The binder covers a largely hydrophobic helical surface of an archaeal NYN domain-containing protein, together with a neighbouring strand and loops. Charged side chains border this surface.

Target sequence: MVVGDIFYKTFFEPQKVQEKKQIAVIVDGPNMLQQGGVDLKQIIDTAKTYGTIRLAKAMLNQFSSEKLIEAVSNNGFELVLSVGDVDVALTVDFMEILFNPEITHIILVTRDADFVPVIMRAKSYKKRIILFTKKNVVVGRALLNAVDEVVYL

The starting design is an 88-residue minibinder that meets it with two helices: NKKEKIEEIRKEILELMKIVNKILKKKADVFFKAADILDKSKGGKLTEEEIKKLEEYAKEARELKKLKKEIQKKIKERVKELIELLKQ

Folding the sequences together gives this model.
Amino acid sequence: MVVGDIFYKTFFEPQKVQEKKQIAVIVDGPNMLQQGGVDLKQIIDTAKTYGTIRLAKAMLNQFSSEKLIEAVSNNGFELVLSVGDVDVALTVDFMEILFNPEITHIILVTRDADFVPVIMRAKSYKKRIILFTKKNVVVGRALLNAVDEVVYL
Amino acid sequence: NKKEKIEEIRKEILELMKIVNKILKKKADVFFKAADILDKSKGGKLTEEEIKKLEEYAKEARELKKLKKEIQKKIKERVKELIELLKQ
Repeated sequence: MVVGDIFYKTFFEPQKVQEKKQIAVIVDGPNMLQQGGVDLKQIIDTAKTYGTIRLAKAMLNQFSSEKLIEAVSNNGFELVLSVGDVDVALTVDFMEILFNPEITHIILVTRDADFVPVIMRAKSYKKRIILFTKKNVVVGRALLNAVDEVVYL
Repeated sequence: NKKEKIEEIRKEILELMKIVNKILKKKADVFFKAADILDKSKGGKLTEEEIKKLEEYAKEARELKKLKKEIQKKIKERVKELIELLKQ
């Protein structure tokens, strides 16, 4: 076989394989960002330890205060506003990220077990699913078992 | 007056958010149908019919994504205006 091909793969493929992990962050706002909730800066700072944040989204509803909306934007999150329960918005964006081959890790910031079914569907998409949740809050065993890693903030 | 302007903006934001919710429900339907095809065809070749259906779903999803972006942009603009009025 051609020696030049071996050298090319040696010098360039390891660099290509060593690219930082590509992170998507999705925040369940009503669940996690209310008073006494998780700090937005802490979410971003902790997510950065895993790799490059390609997108960060926070789901809020009509009951979110203007202060919270401003804080989400000021911390670099894309704001997604919809009426009522944000489960649909989060599920839709989670599914869209599953189809995106450029994303290697999904960080879900929630404690809601309602996402277990969509997380289980994600198992076949070769993405690592990391749960960020709050210290000293009960998180259902089904959710803990569905994700690949749990981080307590 | 300022109070009336604030309430007008809040009402507009809520109506735009209802439109987003309708778009999201349509996107969910499209994404789950596409995922069902992909899940059933895992490990094997997609038929021509399955490929055509996935292409139709992908086109529909792109159109819904564009529409959602337009509405969310309007929401963002009105939210920014609301926050500025509240600071006055």

All structures here are computed, and each change in binding is a prediction from the modelled interface, not a measurement. Substitutions are always in the binder, and each variant is built on and compared with the working design, the best so far.

## Variant 1

L14K replaces a leucine resting on target Gln62, and A28R an alanine grazing target Val92. With both, predicted binding weakens. Lys14 only brushes target Val83, and Arg28 target Val88, Thr91 and Val92. These mostly nonpolar surroundings probably suit charges poorly.

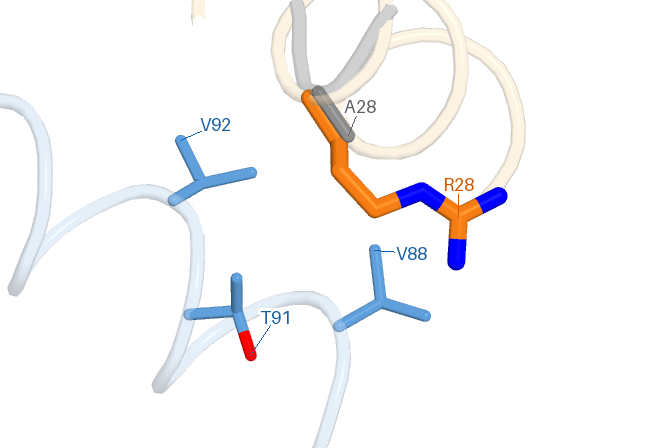
A28R, with the old side chain gray, the new one orange, and target Val88, Thr91 and Val92 blue. Dashes in these pictures mark polar contacts in a single prediction; the text follows the consensus of the predictions, so the two can differ.

## Variant 2

D29S changes a residue with no stable contact, F32L a ring against target Thr91 and Met95, and K87H the salt-bridge partner of target Glu70. The variant is predicted to bind more weakly than the working design. Leu32 keeps only Met95 and His87 hardly reaches Glu70; either loss could be responsible.

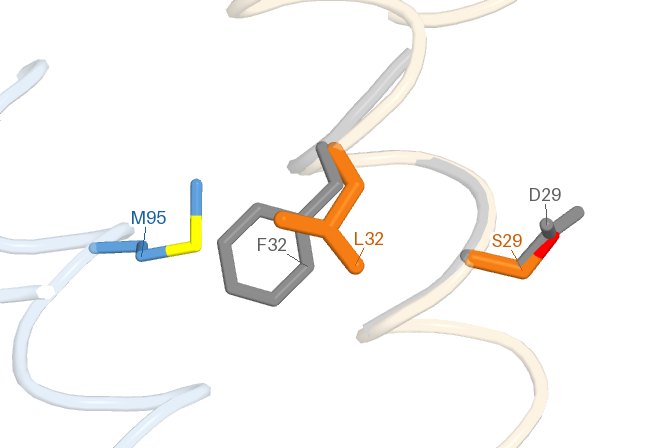
F32L and D29S with target Met95, the old binder overlaid on the new pose.

## Variant 3

V20A and D39L accompany K87H. Val20 skims target Leu81 and Ser82, while Asp39 and Lys87 pair with target Arg121 and Glu70. For this set, computed binding is far lower. His87 hydrogen-bonds to Glu70, but Ala20 loses touch and Leu39 cannot form a salt bridge. Losing the Arg121 pairing is a likely cost.

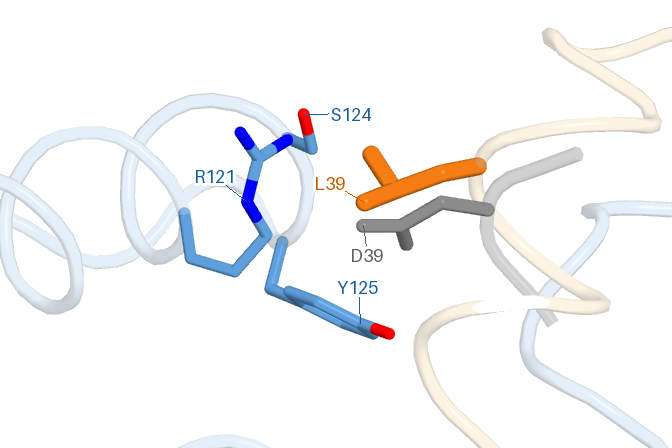
D39L beside target Arg121, Ser124 and Tyr125.

## Variant 4

L14M and L86E replace leucines on target Gln62 and Glu66, and F31L a ring on target Val92, Met95, Glu96 and Phe99. Relative to the working design, they make an equivalent binder in the prediction. Met14 keeps Gln62 and Leu31 keeps the hydrophobic partners, which apparently suffices even with Glu86 near the like-charged Glu66.

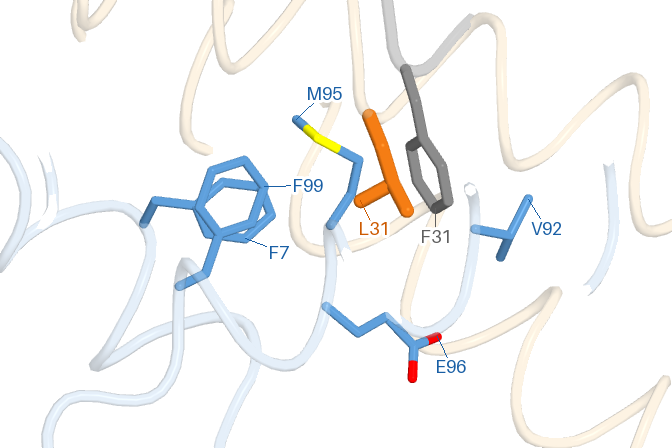
F31L among target Phe7, Val92, Met95, Glu96 and Phe99.

## Variant 5

D39T alters the partner of target Arg121, and Q72W a glutamine hydrogen-bonded to the backbone of target Leu81. Predicted affinity is greatly diminished. Trp72 lies along target Leu79, Val80 and Leu81 without that bond, and Thr39 scarcely meets Arg121, again suggesting that position 39 needs its charge.

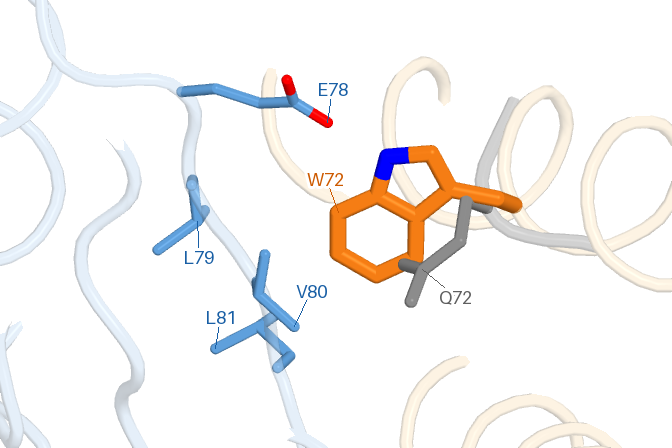
Q72W along target Glu78, Leu79, Val80 and Leu81, the old binder overlaid on the new pose.

## Variant 6

A28L, D39E and K42M change residues that respectively graze target Val92, pair with target Arg121 and hydrogen-bond to target Ser124. With these, predicted binding improves, and the variant becomes the working design.

Leu28 settles on target Thr91 and Val92. The longer Glu39 keeps the salt bridge and adds a hydrogen bond to target Tyr125, while Met42 touches Ser124 without hydrogen bonds. Better filling and longer reach plausibly help, though no substitution is tested alone.

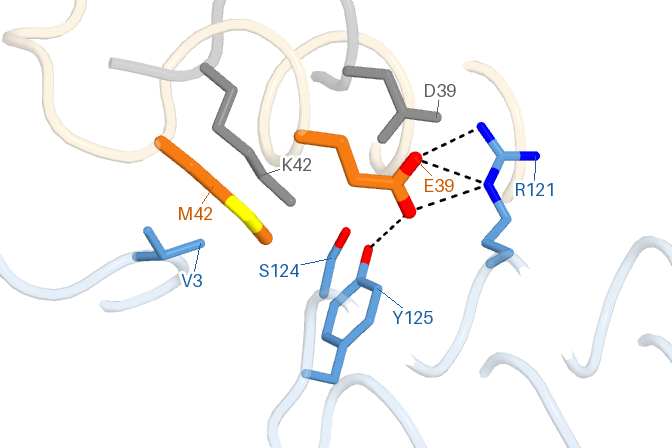
D39E and K42M with target Val3, Arg121, Ser124 and Tyr125.

## Variant 7

L28I changes the leucine on target Thr91 and Val92, and A35V an alanine now against target Phe99. The variant is expected to bind much more weakly. Both keep their partners, but binder Phe31, Phe32 and Leu38 lose contacts. Side chains branched at the beta carbon may crowd this helix face.

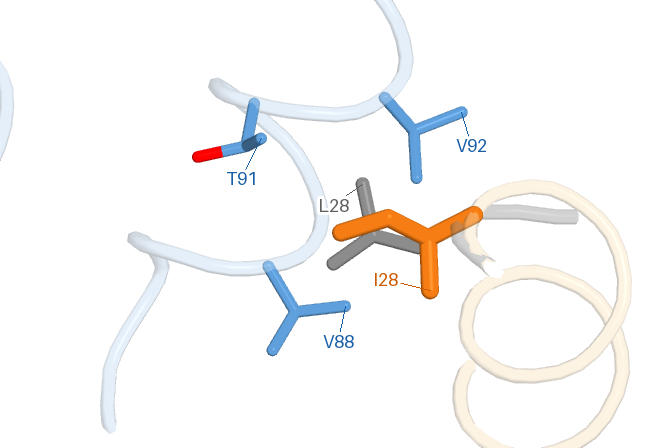
L28I against target Val88, Thr91 and Val92.

## Variant 8

F31M replaces a ring that now also reaches target Phe7 and Phe11, and K59L a lysine brushing target Thr10. For this pair, modelled binding is steady. Leu59 has no lasting contact, while Met31 retains target Met95, Glu96 and Phe99, perhaps enough to anchor the helix.

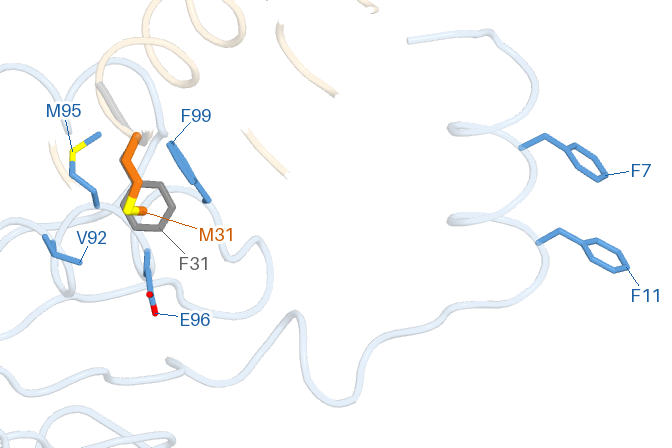
F31M among target Phe7, Phe11, Val92, Met95, Glu96 and Phe99.

## Variant 9

F31A removes the same ring, E39A the partner of target Arg121 and Tyr125, and E55D shortens a residue skimming target Ile6 and Thr10. Together they make a far poorer predicted binder. Ala31 touches only target Met95, and Ala39 and Asp55 disengage. Losing hydrophobic and ionic anchors together probably explains the drop.

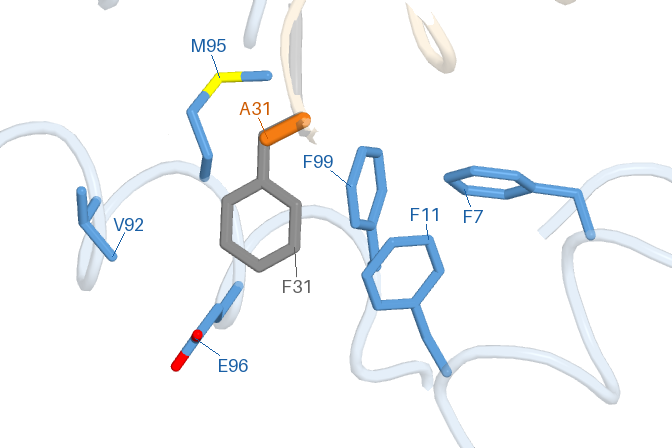
F31A with target Phe7, Phe11, Val92, Met95, Glu96 and Phe99.

## Variant 10

F31Y adds a hydroxyl to that ring, L38I changes a leucine on target Phe7 and Phe99, and E55D recurs. Predicted affinity is retained. Tyr31 leaves target Phe7 and Phe11 but keeps its other partners and hydrogen-bonds to target Glu96, which may compensate. Ile38 keeps Phe7, and the light contacts lost at position 55 seem dispensable.

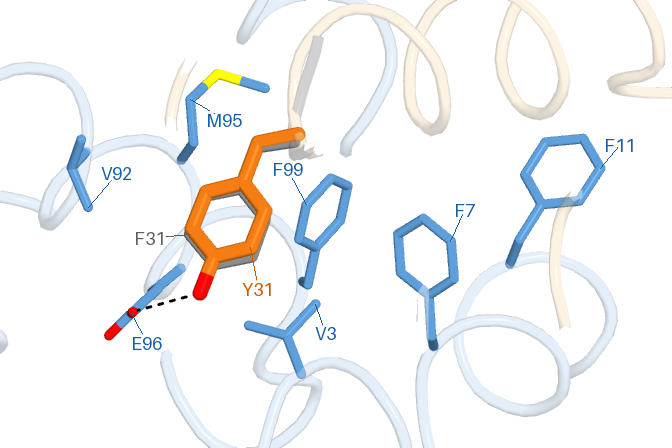
F31Y with target Val3, Phe7, Phe11, Val92, Met95, Glu96 and Phe99.

## Variant 11

L28M replaces the leucine on target Thr91 and Val92, and Q72E a glutamine now only loosely against the target strand. With both, computed binding holds steady. Flexible Met28 adds target Val88, while Glu72 approaches the like charge of target Glu78. The effects may cancel, or both be small.

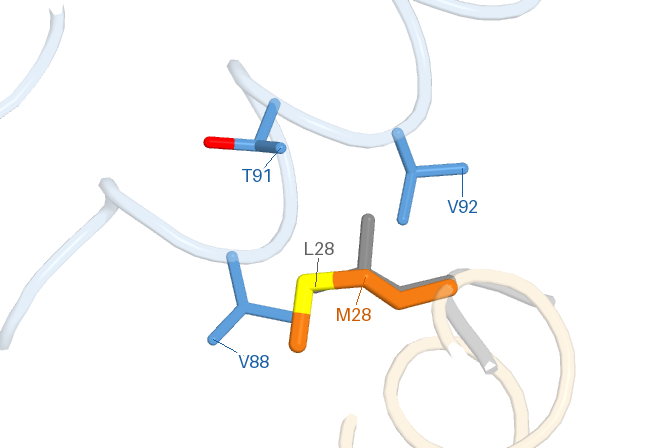
L28M against target Val88, Thr91 and Val92.

## Variant 12

M42G removes a side chain on target Ser124, L46P changes a loop residue without stable contacts, and R62V replaces a hydrogen-bond donor to the backbone of target Phe11. Variant and working design are predicted to bind about equally. Gly42 and Val62 disengage, while Pro46 meets target Phe12. The lost contacts appear to be minor.

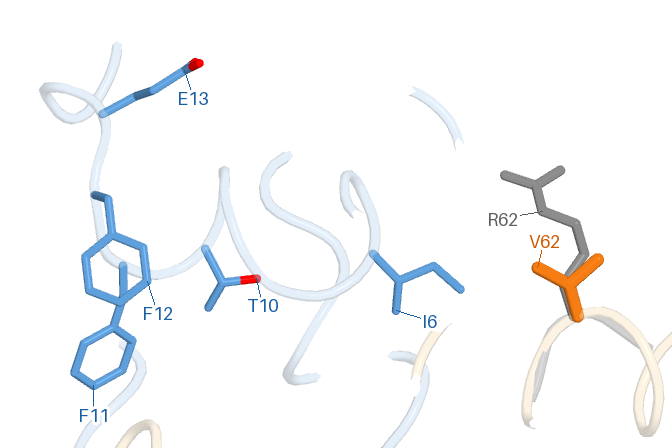
R62V near target Ile6, Thr10, Phe11, Phe12 and Glu13.

## Variant 13

A35L enlarges the alanine on target Phe99, E39D shortens the partner of target Arg121 and Tyr125, and L54M changes a leucine grazing target Phe7. For this set, predicted binding is much lower. Met54 rests on Phe7, and Leu35 adds target Met95 and Arg121, but Asp39 loses Tyr125 and binder Asp36 loses its bridge to Arg121. Bulk at position 35 may disturb its neighbours.

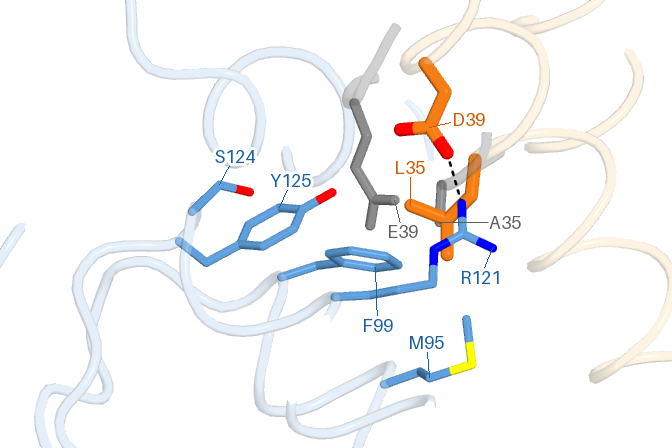
A35L and E39D with target Met95, Phe99, Arg121, Ser124 and Tyr125.

## Variant 14

Q72H replaces the glutamine skimming the target strand, and I83F an isoleucine on target Glu66 and Glu70. They make a better predicted binder, which becomes the working design. His72 lies against target Val80 and Leu81 and hydrogen-bonds to the latter's backbone, while Phe83 trades Glu70 for target Ile69. Either ring may seat the second helix more firmly.

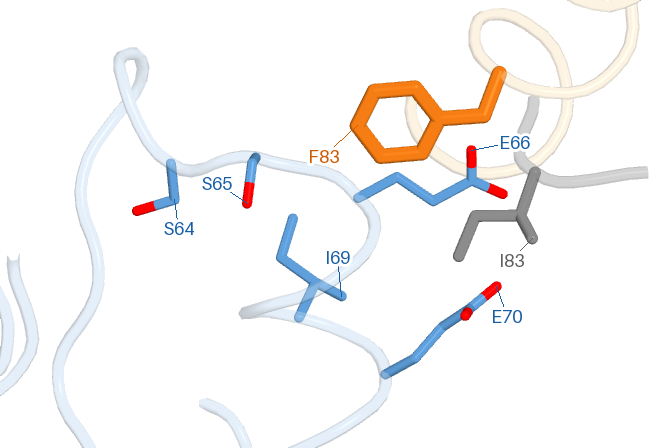
I83F beside target Ser64, Ser65, Glu66, Ile69 and Glu70.

## Variant 15

K27Q changes a lysine that touches target Val92 and pairs with target Glu96, and L38I a leucine now on target Phe7, Thr10, Phe11 and Phe99. Modelled affinity is diminished. Gln27 keeps only Val92, and Ile38 exchanges Thr10 and Phe11 for target Tyr125. Because L38I is tolerated in variant 10, the lost salt bridge is the likelier cause, though the background differs.

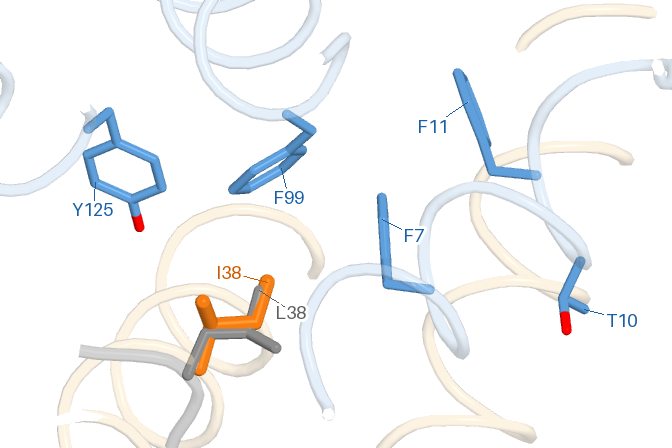
L38I among target Phe7, Thr10, Phe11, Phe99 and Tyr125.

## Variant 16

A35V and A58N replace alanines on target Phe99 and Phe7, and K76W a lysine brushing target Leu79 and Leu81. With these, predicted binding weakens sharply. Asn58 gains hydrogen bonds to target Asp5 and Ile6, and Trp76 meets target Ile69 and Leu79, gains that do not explain the drop. Val35 keeps Phe99 while binder Leu38 loses it, as in variant 7, again suggesting crowding.

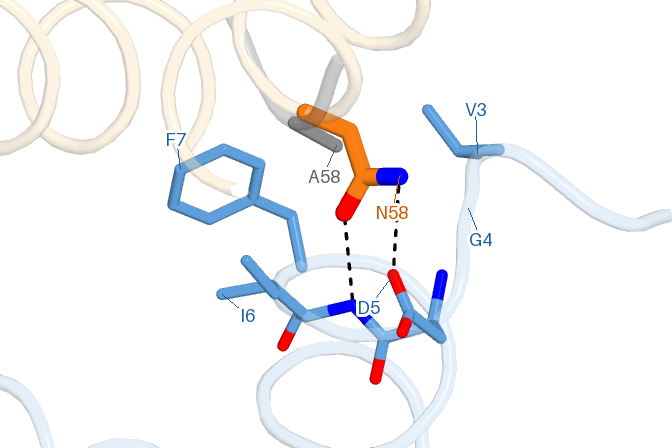
A58N beside target Val3, Gly4, Asp5, Ile6 and Phe7.

## What the target favors

The best design is variant 14, which carries A28L, D39E, K42M, Q72H and I83F. Its modelled interface is confident, and it is predicted to bind far better than the start.

Final sequence: NKKEKIEEIRKEILELMKIVNKILKKKLDVFFKAADILEKSMGGKLTEEEIKKLEEYAKEARELKKLKKEIHKKIKERVKELFELLKQ

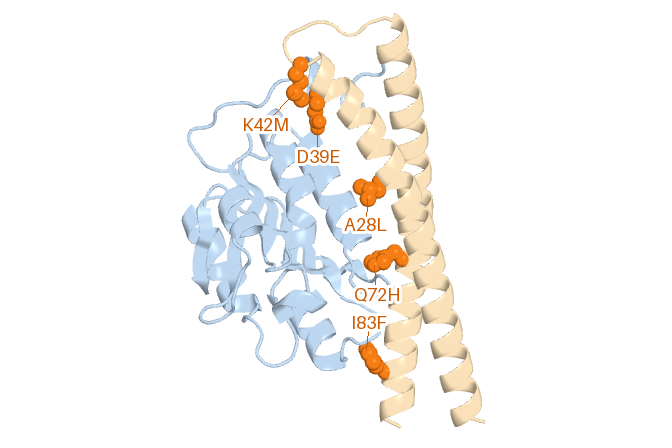
The final complex, with the target pale blue, the binder pale orange and the substituted side chains as orange spheres.

The predictions favor a hydrophobic face on the binder's first helix. Leucine or methionine at position 28 covers target Thr91 and Val92, and a large side chain at 31 covers target Met95 and Phe99, with phenylalanine, tyrosine, leucine and methionine all serving. Binder Phe32 and the small Ala35 seem best kept.

Around this face, they favor complementary charges: glutamate at 39 for target Arg121 and Tyr125, and probably lysine at 27 for target Glu96. On the second helix, they favor His72 against the target strand together with Phe83 against target Ile69.

Since substitutions always come in groups, the cautions are inferences: avoid enlarging position 35, removing the charge at 39, cutting 31 down to alanine, or placing charges against the target's valine-rich patch.